Q: What are the two sequences?

A: The target is acyloxyacyl hydrolase from Marinobacter, possibly just one domain of it: MKTLLRTSRQGLLVIGLGLIGAGAASGETLSLSGSYLPSEVVGGRLSYRSNPLPVVLPVGLGTPTLFLEFSLNSWVEYGRDDEAVTSLAVSPVLQWPLFADHASLFLEAGIGLAMIDFVQIGGRDLSSHFQFEDRIGLSWAYSGNQKSSLNFNIFHYSNAGLKQPNQGLNLLVLGWSYRL

The starting design is a 63-residue minibinder: MSLKEYIKNLLKKMKSVAKELRKENREEMKKNGATSETKAKDIYYTAMLDSIDFFLDFFDKLD

Q: Where does it sit?

A: Two binder helices lie against a largely hydrophobic face formed mostly by target strands. Helix 1 covers the target's P58, L61, W96, L98, L107 and I136, while helix 2 runs across I111, F132, D134, I154, H156 and nearby residues. All structures and binding effects here are predicted from modelled interfaces, not measured.

Q: What does I43N do in helix 2?

A: Predicted binding is much weaker. Asparagine still touches the target's L162, as isoleucine does, and binder Y44 gains contact with target F132. A polar amide is probably a poor partner for leucine.

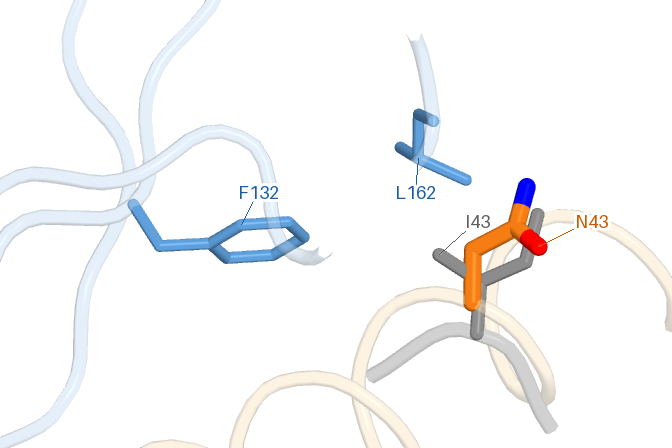
I43N near target F132 and L162, with the old side chain gray, the new one orange and target residues blue. These views use one predicted model apiece and draw its polar contacts as dashes; some don't hold up in repeat predictions, and the text doesn't count them.

Q: And F54L, further along that helix?

A: This candidate underperforms badly in silico. Binder F54 rests against the target's H156 and N170, but with leucine no reliable binding arrangement emerges. Those flat, polar side chains may need a broad ring against them.

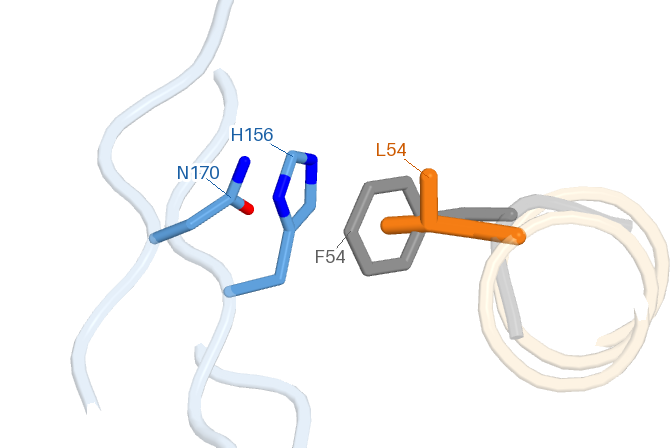
F54L with target H156 and N170.

Q: What about F55I, next door?

A: Predicted binding is sharply reduced. Binder F55 spans the target's D134, R135, I136 and I154, and the isoleucine version cannot be placed confidently. Isoleucine is hydrophobic too, but likely lacks the reach and shape to cover that patch.

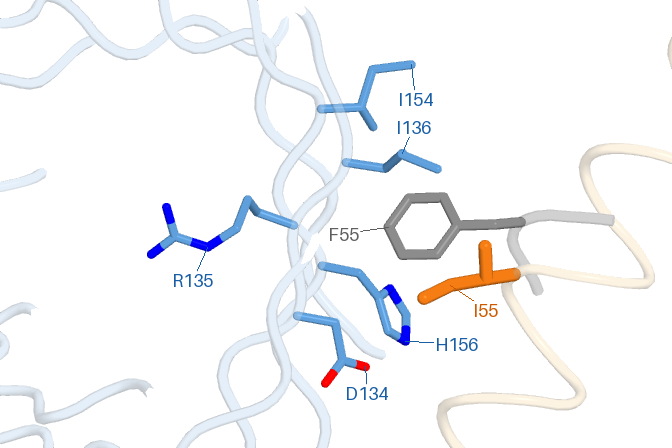
F55I among target D134, R135, I136, I154 and H156.

Q: How does F59L fare?

A: Predicted binding is weaker. Phenylalanine meets the target's I136, whereas the shorter leucine holds no consistent contact, perhaps because it falls short. Binder Y6 also loses target L107.

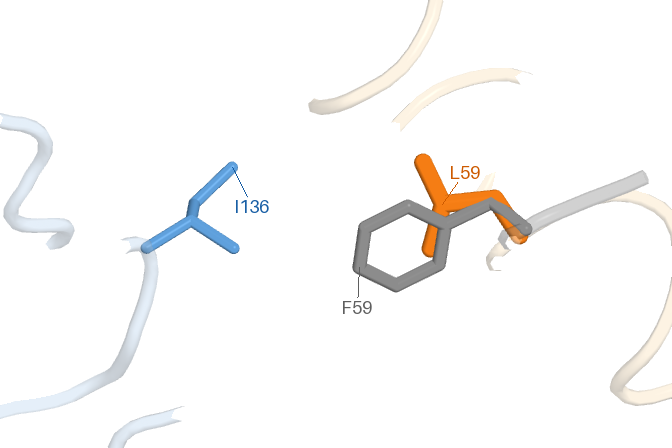
F59L beside target I136.

Q: What happens with M48A?

A: Predicted binding is improved, making this the working design. Alanine keeps methionine's contact with the target's I111. Elsewhere, binder V17 gains target G60 and binder S51 loses I111. A small, helix-favoring residue may let the binder settle more comfortably than a long, flexible one.

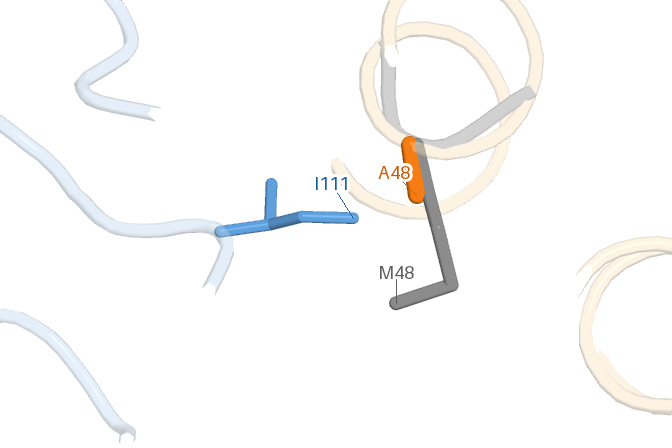
M48A beside target I111.

Q: With A48 in place, what does F54W do?

A: It outperforms the working design in silico and is carried forward. Tryptophan lies against the same target residues, H156 and N170. Its larger ring system plausibly covers them more fully, which fits the poor showing of leucine.

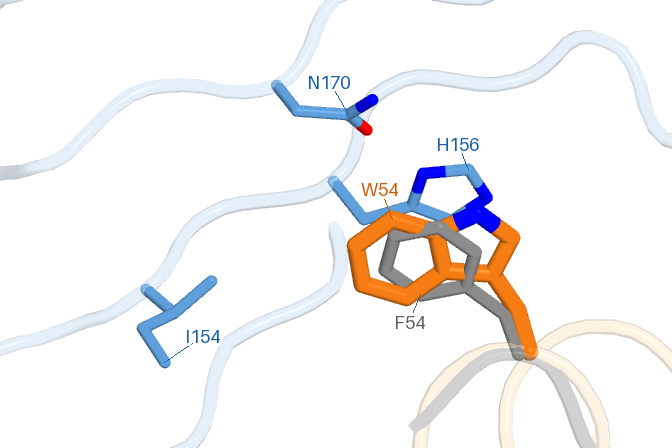
F54W with target I154, H156 and N170.

Q: And F55P?

A: Predicted binding is far weaker. Binder F55 now touches the target's H156 as well as its earlier partners, and with proline the model finds no dependable fit. Proline removes the aromatic ring and probably distorts helix 2 too.

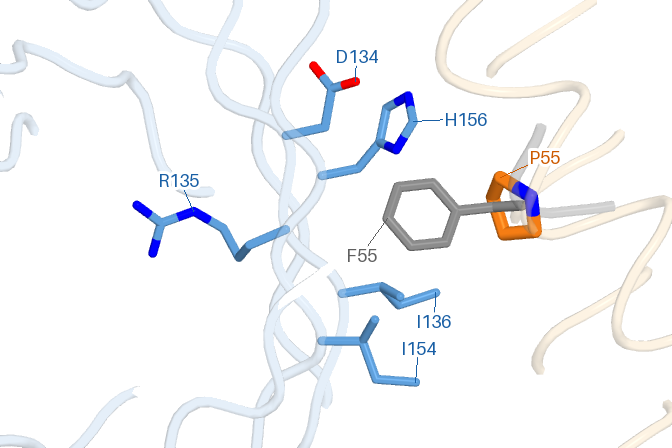
F55P among target D134, R135, I136, I154 and H156.

Q: What comes of F59W?

A: This substitution underperforms in silico. Tryptophan fails to hold phenylalanine's contact with the target's I136, and binder L3 loses the target's L138, which it touches in the working design. With both smaller and larger replacements falling behind, the position seems to need a particular shape.

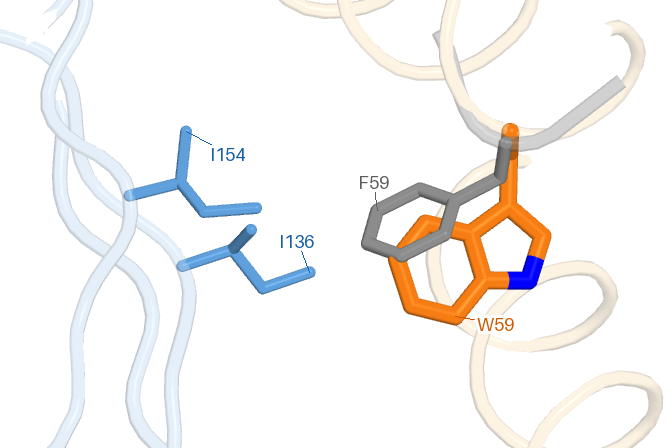
F59W near target I136 and I154.

Q: How do L10V and S51G do together?

A: Predicted binding is stronger, and both join A48 and W54 in the working design. In helix 1, valine retains leucine's contacts with the target's W96 and L107, and binder M14 gains W96. In helix 2, glycine gives up serine's hydrogen bond to target D134 and only grazes D134 and H156. Smaller residues may allow a closer approach, but neither substitution can be credited alone.

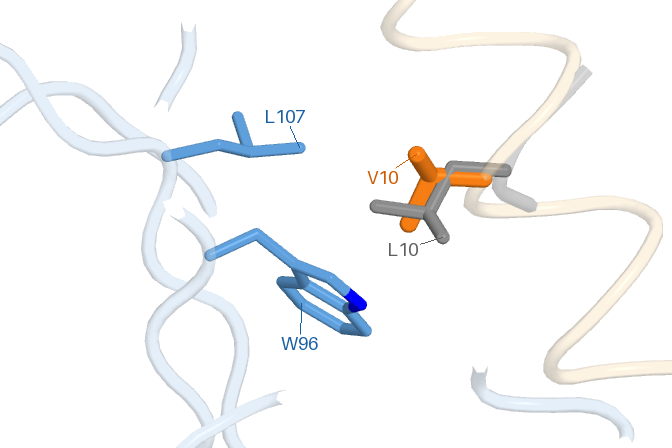
L10V with target W96 and L107.

Q: What about V17N with I43R?

A: Predicted binding is greatly reduced. Binder V17 sits against the target's P58, G60 and L61; asparagine keeps P58 and L61 but loses G60. Binder I43 by now only brushes target F132 and L162, and arginine brushes just F132. Both substitutions put polar groups beside nonpolar surface, so either or both could be responsible.

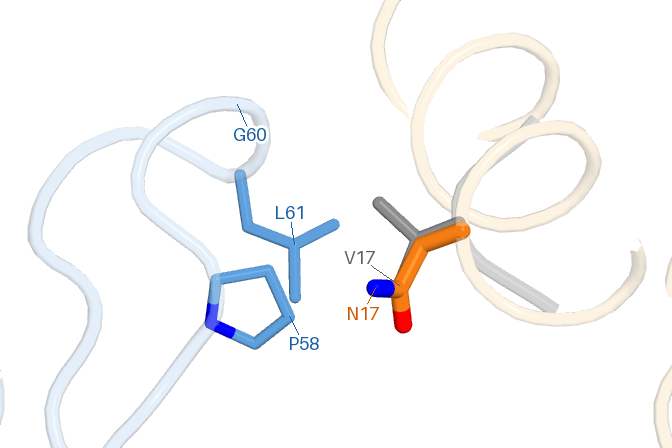
V17N with target P58, G60 and L61.

Q: And L3I with Y44L?

A: The pair underperforms by a wide margin in silico. At binder position 3, isoleucine keeps the target's L98 but loses L138. Binder Y44 lies against target I111 and hydrogen-bonds to its backbone; leucine does neither, making only glancing contact with target L113 and F132. Losing that anchor is a plausible cause, though the two effects cannot be separated.

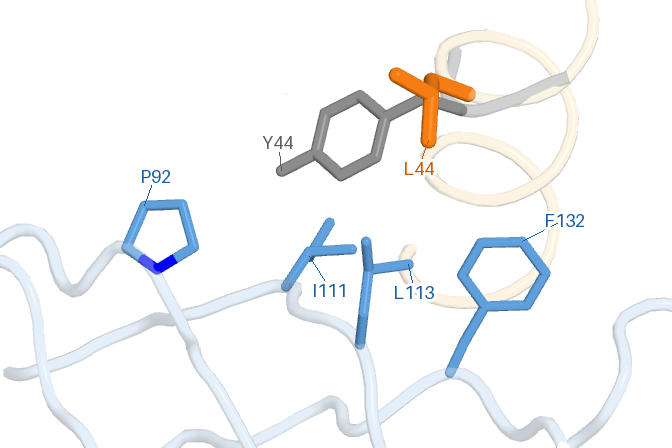
Y44L near target P92, I111, L113 and F132.

Q: What does W54F, restoring the original residue, do now?

A: Predicted binding is much weaker. Tryptophan's contacts with the target's H156 and N170 give way to a complex too uncertain to interpret. Phenylalanine supports a modelled interface in earlier designs, so the binder may depend more on the larger ring now that it carries V10 and G51.

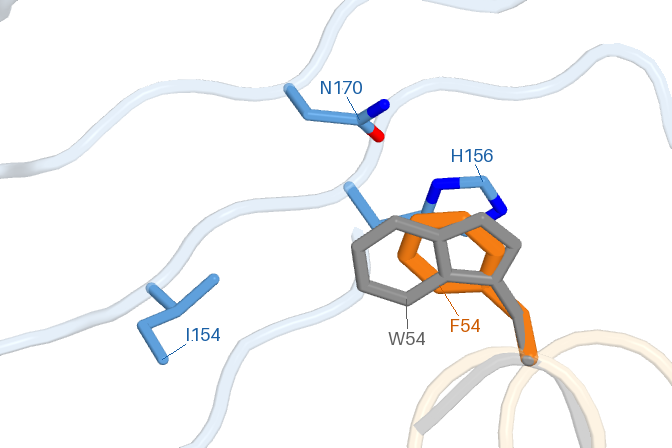
W54F laid onto the earlier design's pose, with target I154, H156 and N170.

Q: And W54H?

A: This candidate heavily underperforms in silico, with no trustworthy placement on the target. Histidine is aromatic but smaller and more polar than tryptophan, suggesting that a ring alone is not enough against the target's H156 and N170.

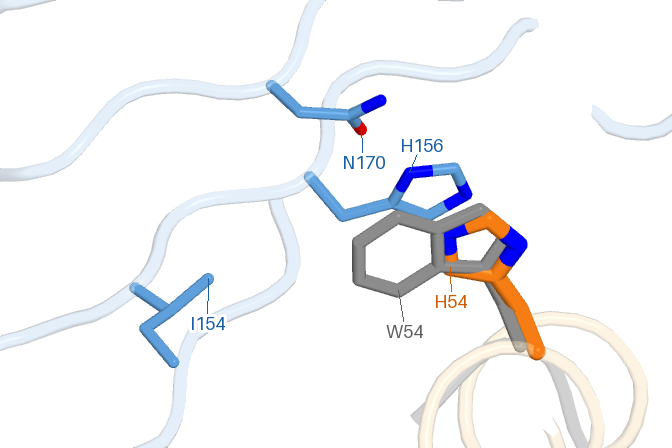
W54H laid onto the earlier design's pose, with target I154, H156 and N170.

Q: What is the effect of K13Y with D50I?

A: Predicted binding is severely reduced. Binder K13 only skims the target's G60, and binder D50 its A160, yet after both substitutions no convincing complex forms in the model. Such faint contacts do not explain the loss. Replacing two charged residues with bulkier, more hydrophobic ones might disturb the binder itself.

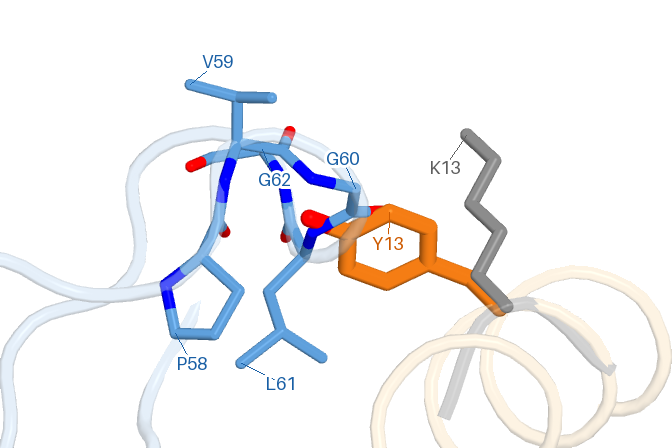
K13Y laid onto the earlier design's pose, with target P58, V59, G60, L61 and G62.

Q: How about I52Y?

A: Predicted binding is essentially unchanged, so the working design keeps isoleucine. Both residues touch the target's I111, suggesting there is room for a ring but little to gain from it.

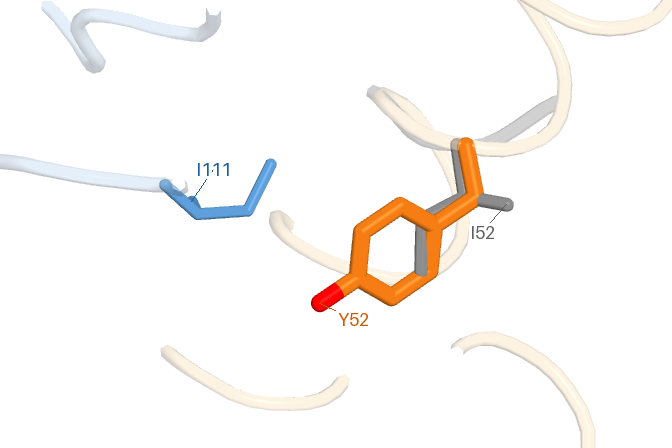
I52Y beside target I111.

Q: And V17A?

A: It performs about the same in silico, and valine stays. Alanine keeps the target's P58 and L61 while losing G60. Asparagine loses that same contact, so G60 alone is unlikely to explain the result for V17N with I43R.

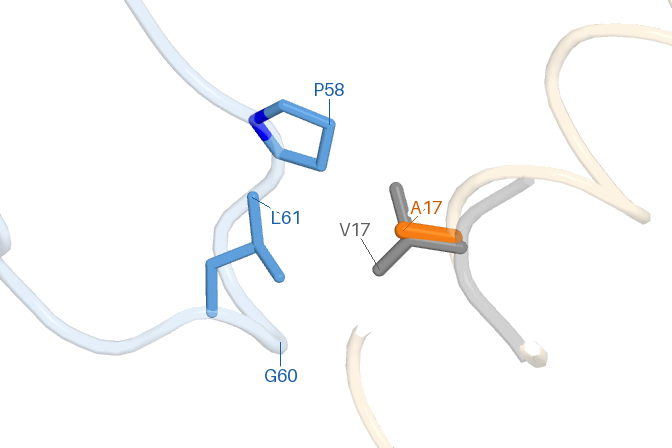
V17A with target P58, G60 and L61.

Q: Which design is best overall?

A: The one carrying L10V, M48A, S51G and F54W, with a confidently modelled interface and far stronger predicted binding than the start: MSLKEYIKNVLKKMKSVAKELRKENREEMKKNGATSETKAKDIYYTAALDGIDWFLDFFDKLD

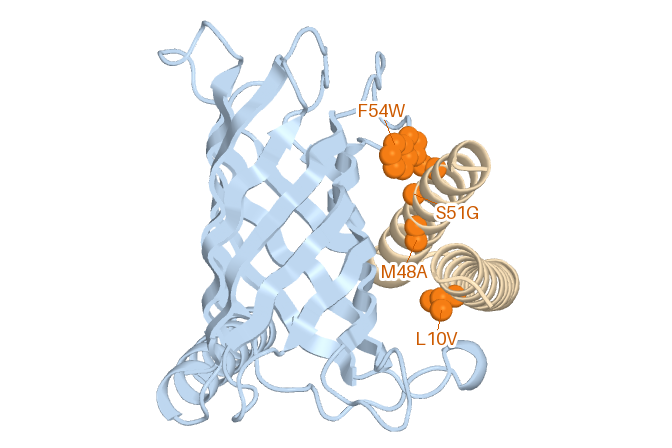
The whole final complex, with the target pale blue, the binder pale orange and side chains that differ from the start as orange spheres.

Q: What does this target want from a binder?

A: The predictions favor aromatic anchors on helix 2: W54 against the target's H156 and N170, F55 across the patch around D134, I136 and I154, and F59 on I136. Binder Y44, with its hydrogen bond to the target's I111 backbone, looks worth keeping, though it is only changed in a pair. Between the anchors, small residues are favored: A48, and G51 when accompanied by V10.

On helix 1, the favored design lays nonpolar side chains, including L3, V10, M14 and V17, over the target's L98, W96, L107 and L61. Binder position 17 also accepts alanine, and position 52 tyrosine. The predictions argue against smaller residues at 54, isoleucine or proline at 55, leucine or tryptophan at 59, polar residues at 43, and replacing K13 and D50 together with hydrophobic ones.